# A nanobody against a universal stress protein, change by change

The target, a universal stress protein from Betaproteobacteria: MFKRILCATDGSKRSTHAVRTAAALAAGPGATLTLVHVTPDYRTPYYPDGVMIDWPSEKDYKRDCKAAAEKVFEKDVETARKEGAEAQSLHLFGDSPADQILAAAKKNKADLIVMASHGRRGFEALLLGSETQKVLAIATVPVLVVR

The starting nanobody, numbered sequentially like the target: QVQLVESGGGLVQAGDSLRLSCAASGRTSGIFVMGWFRQALGKEREFVAVIYWDSGNKYYTDSVKGRFTISRDNAKNTVYLQMNSLKPEDTAVYYCARRYFRRDVIFVGGEDDLYWGQGTQVTVSS

Predicted complex (target, then binder):
């Protein structure tokens, strides 16, 4: 029985299936569900010729990304509630979602990671997106991949 | 059943190179990844590098990118870790690992399909 479930979400239809499945597993007594959404790190562009552009500050970028993540979490928390689970939300910044998911799983002592499959590729052994492939290659706890 | 045997560890100086090998024996067919973890004294075991056997896709922890290279020899069922520009913080016991995947399940397990070698010590002195 899994007690500390961490589910990755990006607001896509496939991640909604993953959230629903994770919530069903977390609906049992004593289980927790944490939803993780990863946003790319703040970057300032380099423009040759000294072109002045209206580029958001790090503060504005983080505020906007947090607002966007909140909308994803509102949908996913409702999905989890319909399955009988109360989900906690964790918004992270990083250029590698797989690395952030793995780090969050370790920090939160997750005993299960739930992820979406994210489509078909020419990789005939496993039909997985690149972030899911990386999580599966590295994780030392169980990973449930939802198709 | 799979047995993994590491070799190639030793004592070297900072800036040196070292190549680790891990030969797999027993059942060697299937869908799997193979690679390296390390454990420094008093620390938890950490990921170093891994390769998907069929596709050749490779992943590295950030602290070794550009210095370490994982590779495989299909005919010898052996994975290698070429370690260049070694640093004292690379000192650890290096463990070879192999994890099998089942093609037709939505649950990809934790430790039930995970096999470890005995470990080989790498010591990098300044």
């Amino acid at each position: 029985m899994f007690k500390r479930i961490l589910c990755a979400t990006d607001g896509s239809k496939r991640s909604t299936h993953a959230v629903r499945t994770a919530a069903a597993l977390a609906a049992g007594p004593g289980a927790t569900l944490t939803l993780v959404h990863v946003t790319p790190d703040y970057r300032t562009p380099y423009y040759p010729d000294g072109v002045m552009i209206d580029w958001p500050s790090e503060k504005d970028y983080k505020r906007d990304c947090k607002a966007a993540a909140e909308k994803v979490f509102e949908k996913d928390v409702e999905t989890a509630r319909k399955e009988g689970a109360e989900a906690q939300s964790l918004h992270l910044f990083g250029d590698s979602p797989a690395d952030q998911i793995l780090a969050a799983a370790k920090k939160n002592k997750a005993d299960l990671i739930v992820m979406a499959s994210h489509g078909r590729r020419g990789f005939e052994a496993l039909l997985l997106g690149s972030e899911t492939q990386k999580v599966l290659a590295i994780a030392t706890v169980p990973v449930l991949v939802v198709r | 059943q799979v047995q993994l045997v590491e070799s190639g560890g030793g004592l070297v100086q900072a800036g040196d190179s070292l190549r680790l090998s891990c030969a797999a024996s027993g059942r060697t067919s299937g869908i799997f990844v193979m690679g390296w973890f390390r454990q420094a004294l008093g620390k938890e075991r950490e990921f170093v590098a891994v390769i998907y056997w069929d596709s050749g896709n490779k992943y590295y922890t950030d602290s070794v990118k550009g210095r370490f290279t994982i590779s495989r020899d299909n005919a010898k069922n052996t994975v290698y870790l070429q370690m260049n520009s070694l640093k004292p913080e690379d000192t650890a016991v290096y463990y070879c690992a192999r994890r099998y995947f089942r093609r037709d399940v939505i649950f990809v397990g934790g430790e039930d399909d995970l096999y470890w070698g005995q470990g080989t010590q790498v010591t990098v002195s300044s």

Every structure and outcome described here was computed, not measured.

## 1. Y52R

The starting nanobody served as the template, the best design so far. Its Y52, in CDR2, lay against target F123, L126, Q133 and A137 and hydrogen-bonded to the Q133 backbone. With Y52R in place, the template was predicted to be by far the better binder. The variant had no reliable placement on the target and was dropped. A flexible, charged arginine probably suited this largely nonpolar patch poorly.

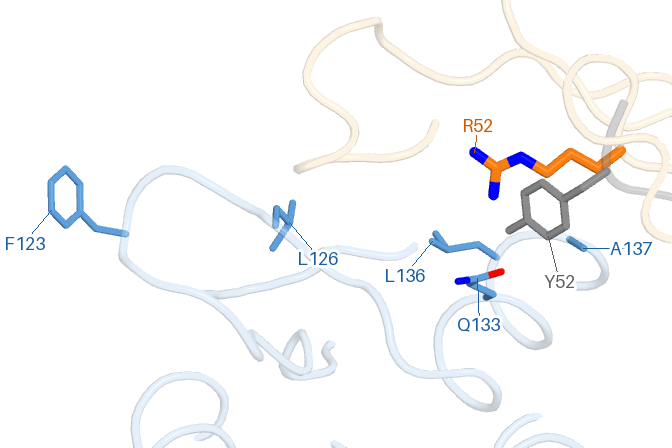
Y52R beside target F123, L126, Q133 and A137, with the old side chain gray, the new one orange and target residues blue. These views use one predicted model apiece and draw its polar contacts as dashes; only those that persist from model to model count as bonds in the text.

## 2. Y52V/Y59F

This step changed Y52 along with a second CDR2 tyrosine, Y59, which rested on target K134 and A137. Introducing the pair was predicted to lower binding sharply. No trustworthy complex emerged. Both hydroxyls and one ring had gone at once, so the blame could not be divided.

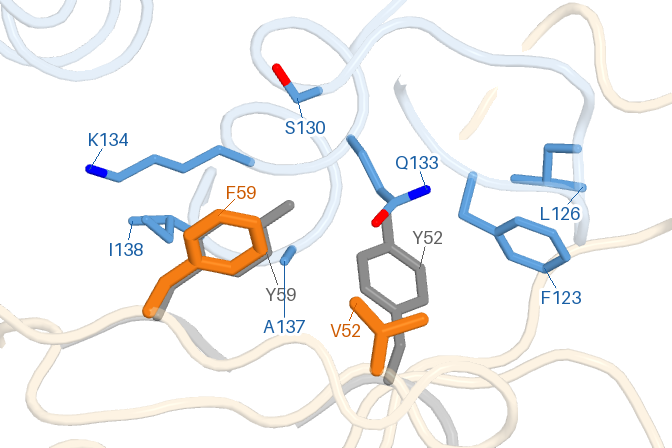
Y52V/Y59F with target F123, L126, Q133, K134 and A137.

## 3. Y59L

Here only the binder's Y59 changed, trading the ring that touched target K134 and A137 for leucine. The result was likely a much poorer binder than the template. Its position on the target was uncertain. Leucine is hydrophobic too, but it may have lacked the reach and flat face needed to cover this stretch of helix.

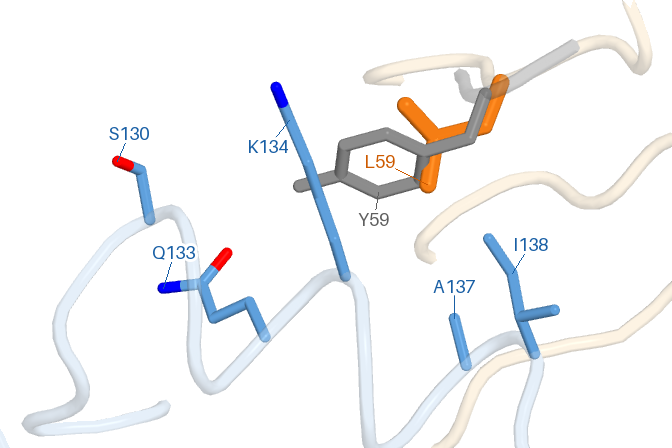
Y59L near target K134, A137 and I138.

## 4. Y52F

Y52F removed just the hydroxyl from the binder tyrosine that bonded to target Q133. The template was expected to outperform this variant by a wide margin. No dependable binding arrangement was found. Because the ring remained, the result suggested that the hydroxyl's bond to the target backbone mattered in its own right.

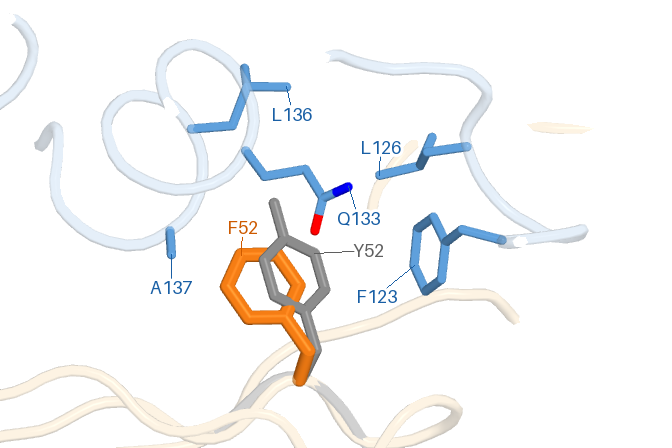
Y52F, overlaid on the template's pose, with target F123, L126, Q133 and A137.

## 5. V33T/D54P

The binder's V33, in CDR1, sat against target A137, while D54 in CDR2 only grazed target A125. Introducing V33T/D54P greatly reduced predicted binding. The complex could not be modelled with confidence. Threonine brought a hydroxyl to a nonpolar contact, and proline restricted the backbone near Y52; either could have been responsible.

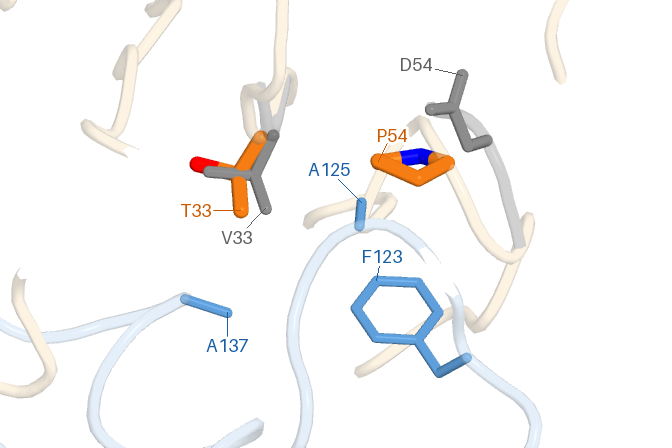
V33T/D54P, overlaid on the template's pose, with target F123, A125 and A137.

## 6. G109L

G109, in the binder's CDR3, made only a glancing contact with target P142. G109L gave a design likely on par with the template, which was kept. The leucine brushed target L136, P142 and V143, while binder F107 lost its packing on target F2 and P142. Binder K65 also no longer sat near the like-charged target K134. These small gains and losses may have cancelled.

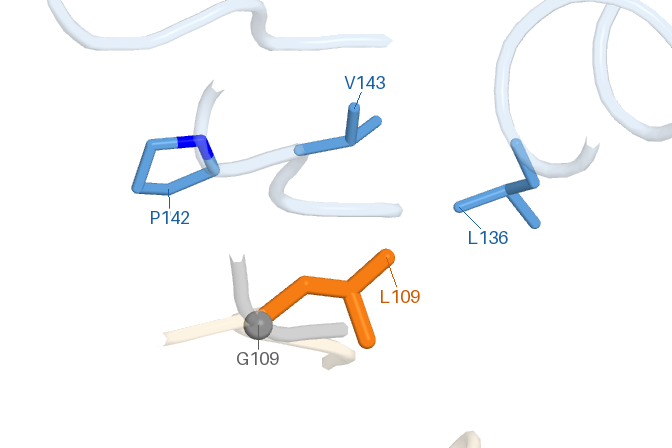
G109L beside target L136, P142 and V143.

## 7. V33I/Y52L

This step enlarged binder V33 and shrank binder Y52, both of which touched target A137. The template was predicted to remain much the better binder. The variant found no convincing pose. Losing the tyrosine's hydrogen bond was a plausible cause, though isoleucine might also have crowded the alanine.

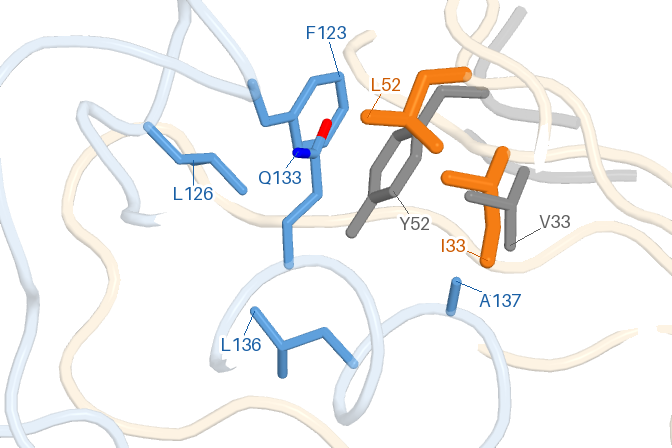
V33I/Y52L with target F123, L126, Q133 and A137.

## 8. I31T/Y52L

Y52L was now paired with a change at CDR1 residue I31, which leaned on target A125 and L126. Introducing I31T/Y52L lowered predicted binding. T31 made no lasting contact. L52 still touched target Q133 and A137 but lacked the hydrogen bond and the contacts with F123 and L126. Binder Y59 gained a hydrogen bond to target Q133, apparently too little to compensate. A pose could therefore survive without Y52, although the contacts did not explain why this pair fared less badly than the previous one.

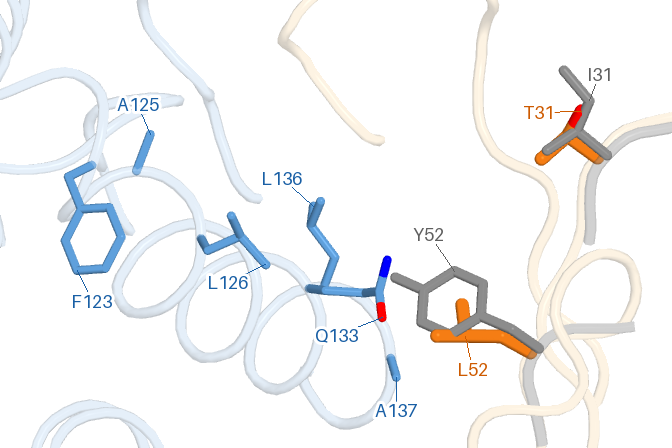
I31T/Y52L near target A125, L126, Q133 and A137.

## 9. F107G

F107, in CDR3, packed against target F2, P142 and L144. With F107G, the nanobody was likely a far poorer binder than the template. It could not be placed reliably. Glycine removed a large hydrophobic contact and probably loosened the segment in which binder I106 and V108 made backbone hydrogen bonds to a target strand.

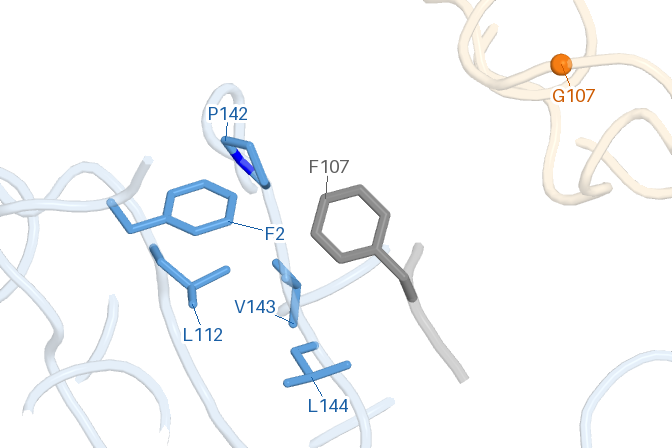
F107G, overlaid on the template's pose, with target F2, P142 and L144.

## 10. S55A/I106L

The binder's S55, in CDR2, touched target F123, and I106 in CDR3 paired its backbone with target V145. With S55A/I106L, the template was outperformed in the prediction, and the variant became the new template. A55 had no steady contact, and L106 only skimmed V145. Elsewhere, binder E44 gained packing against target K106, and binder L114 against target T140. The benefit may have come from a small resettling of the interface, but the local contacts did not explain it, and neither change could be credited alone.

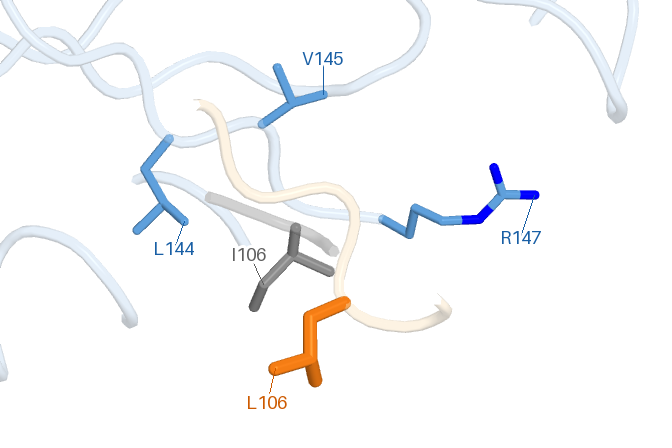
I106L beside target L144, V145 and R147.

## 11. Y52H

In the new template, binder Y52 still hydrogen-bonded to the backbone of target Q133 and packed against Q133 and A137. Introducing Y52H was predicted to weaken binding greatly. No credible complex was obtained. Histidine offers both a ring and a hydrogen-bond donor, but it is shorter and probably could not reproduce tyrosine's geometry.

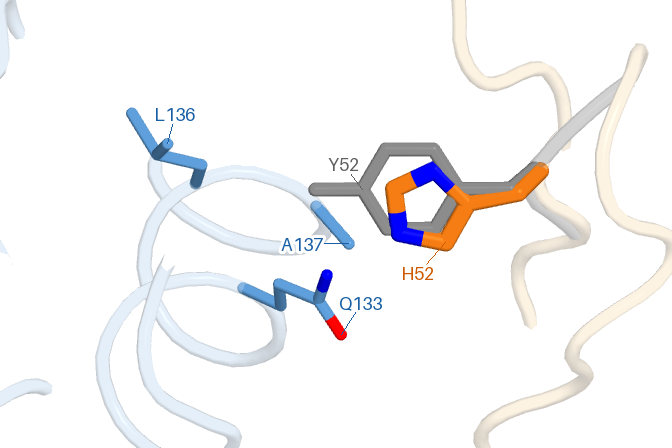
Y52H, overlaid on the template's pose, with target Q133, L136 and A137.

## 12. F101L/L106Q

Both changes fell in CDR3, where F101 rested on target L136 and L106 lightly touched target V145. The pair made for a likely much poorer binder than the template. Its pose was unresolved. The smaller side chain at 101 may have covered L136 less well, but the polar glutamine arrived with it, so this step could not separate them.

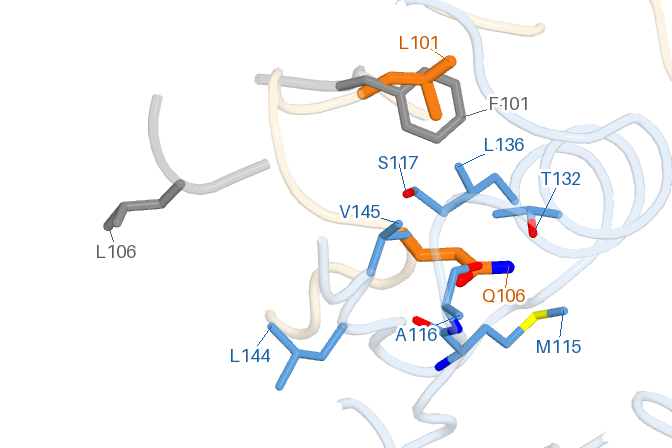
F101L/L106Q, overlaid on the template's pose, with target L136, L144 and V145.

## 13. Y59W

Y59W put a larger ring in place of the binder tyrosine lying on target K134 and A137. The variant was predicted to match the template and was not carried forward. Tryptophan kept both contacts and added target Q133. Set beside Y59L, this suggested that the position needed a broad aromatic surface more than tyrosine specifically.

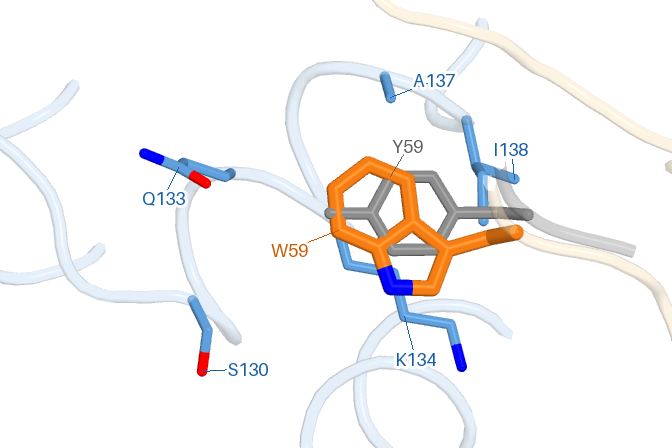
Y59W against target Q133, K134 and A137.

## 14. G109Q

G109Q added a polar side chain to the CDR3 glycine that just reached target P142. Introducing it lowered predicted binding steeply. The model gave no secure placement. Leucine had been tolerated here, although on the earlier template, so an amide among nonpolar target residues seemed a likelier problem than size alone.

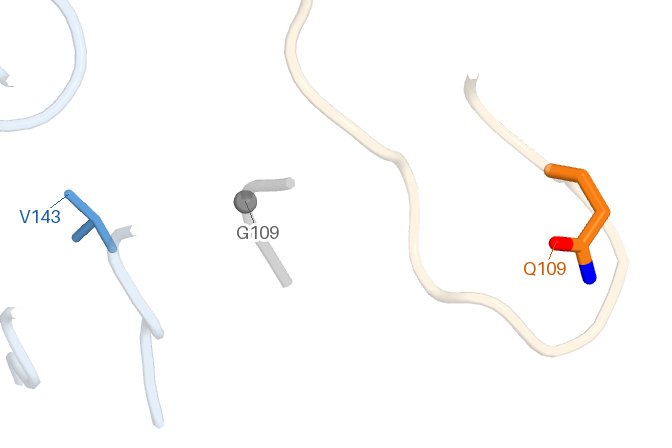
G109Q, overlaid on the template's pose, near target V143.

## 15. L114F

L114, late in CDR3, packed against target T140. L114F produced what was likely a far better binder than the template, and it became the new template. The ring made light contacts along target A137, I138, A139 and T140. Binder F107 and V108 both gained packing on target V143, and binder E44 exchanged its packing on target K106 for a salt bridge. Binder R45 lost a backbone hydrogen bond to that lysine, and binder V50 left target A137. Since the ring itself touched so lightly, it may have helped mainly by seating CDR3 better against the target strand.

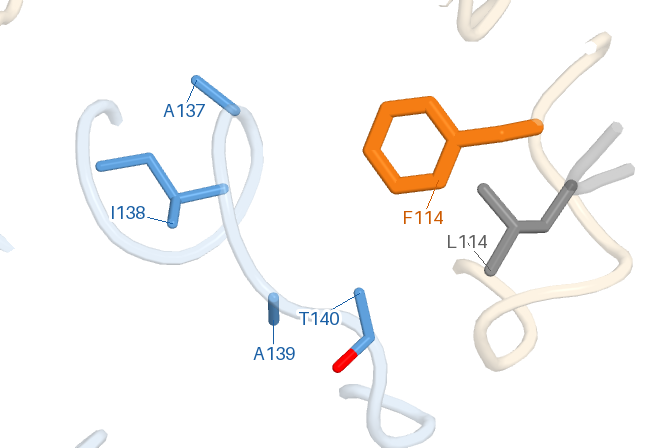
L114F alongside target A137, I138, A139 and T140.

## 16. F101L/L106Q

This pair was tried again on the template carrying F114. Binder F101 still lay on target L136, while L106 now paired its backbone with target V145 and packed against R147. The template was predicted to be the better binder by far. The variant's pose shifted: L101 landed on target R43 and P45, Q106 had no persistent contact, and the salt bridge from binder E44 to target K106 disappeared. The pair had apparently undermined the hold on the original site.

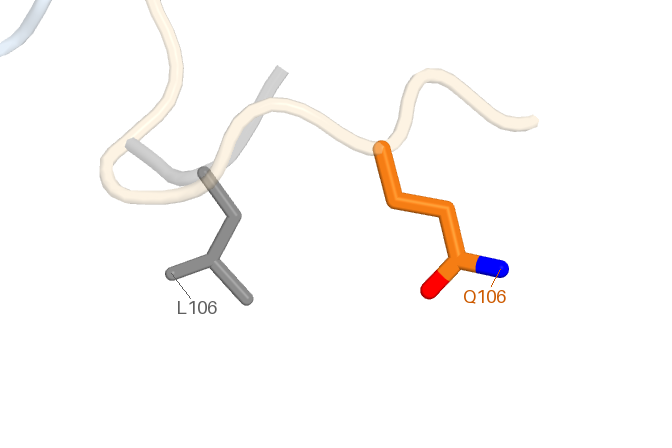
L106Q, with the old binder overlaid on the new pose and no target residue near enough to draw.

## 17. A55S/L106Q

This step restored serine at binder position 55, where alanine had no steady contact, and again replaced the L106 that met target V145 and R147. Introducing A55S/L106Q left predicted binding about intact, and the template was retained. S55 made no regular contact either. Q106 lost the packing on R147 but kept the backbone bond to V145, which needs no particular side chain. This pointed to F101L as the likelier culprit in steps 12 and 16, though it was never tested alone.

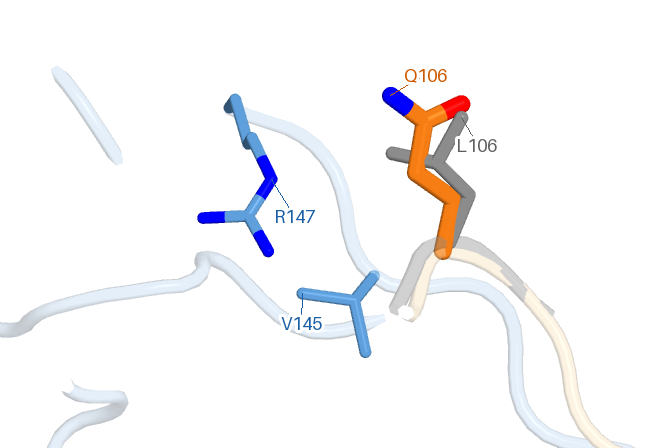
L106Q beside target V145 and R147.

## 18. V105D

V105, in CDR3, packed against target L136. With V105D, the design was likely a much poorer binder than the template and was set aside. The aspartate made no stable contact. Binder F107 lost its packing on target V143, and binder E111 on target T140. Binder V50 and Y59 gained contact with target A137, and binder F114 with T140, but apparently not enough to compensate. A charged carboxylate was probably too costly to bury against a leucine.

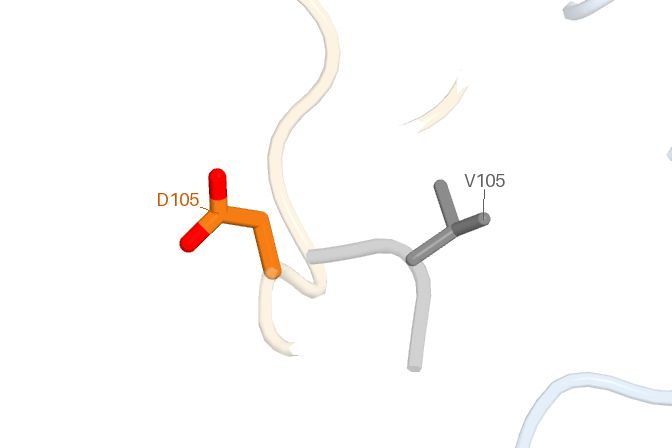
V105D, with the old binder overlaid on the new pose and no target residue within drawing range.

## The final design and what the target wants

The best design came from step 15. It carried S55A/I106L/L114F, had a confidently modelled interface, and was predicted to bind far better than the starting nanobody.

Its sequence: QVQLVESGGGLVQAGDSLRLSCAASGRTSGIFVMGWFRQALGKEREFVAVIYWDAGNKYYTDSVKGRFTISRDNAKNTVYLQMNSLKPEDTAVYYCARRYFRRDVLFVGGEDDFYWGQGTQVTVSS

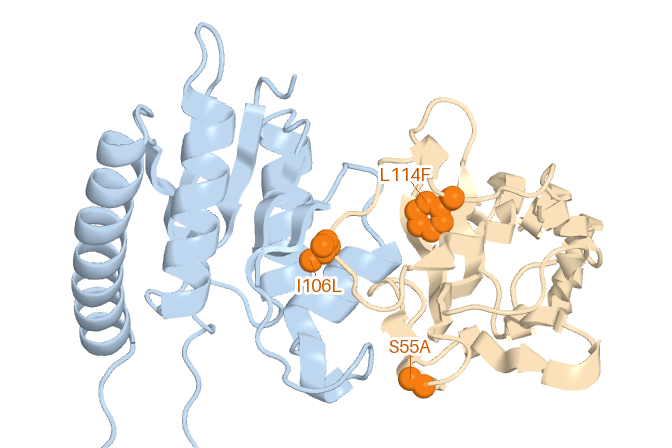
The whole final complex, with the target pale blue, the binder pale orange and the side chains that differ from the start as orange spheres.

The predictions favored a binder that gripped two neighboring features of the target. On the helix bearing Q133, K134, L136 and A137, they favored tyrosine at binder position 52, probably for both its ring and its bond to the Q133 backbone, and a large aromatic, tyrosine or tryptophan, at 59. Target L136 was best met by nonpolar side chains, supplied by binder F101, V105 and V108.

Along the target strand from V143 to V145, they favored backbone pairing through binder positions 106 and 108, with a large hydrophobic side chain at 107 covering target F2, P142, V143 and L144. Position 106 appeared more forgiving. Phenylalanine at binder position 114, beside the target's T140 loop, gave the one large gain traceable to a single change. The framework added binder F37 on target T140, F47 on target I138, and a salt bridge from E44 to target K106, none of them tested directly.

The predictions argued against replacing binder Y52, even conservatively, and against leucine at 59, glycine at 107, charge at 105 or a polar amide at 109. Shrinking F101 and altering V33 also looked risky, though those changes were only tried in pairs.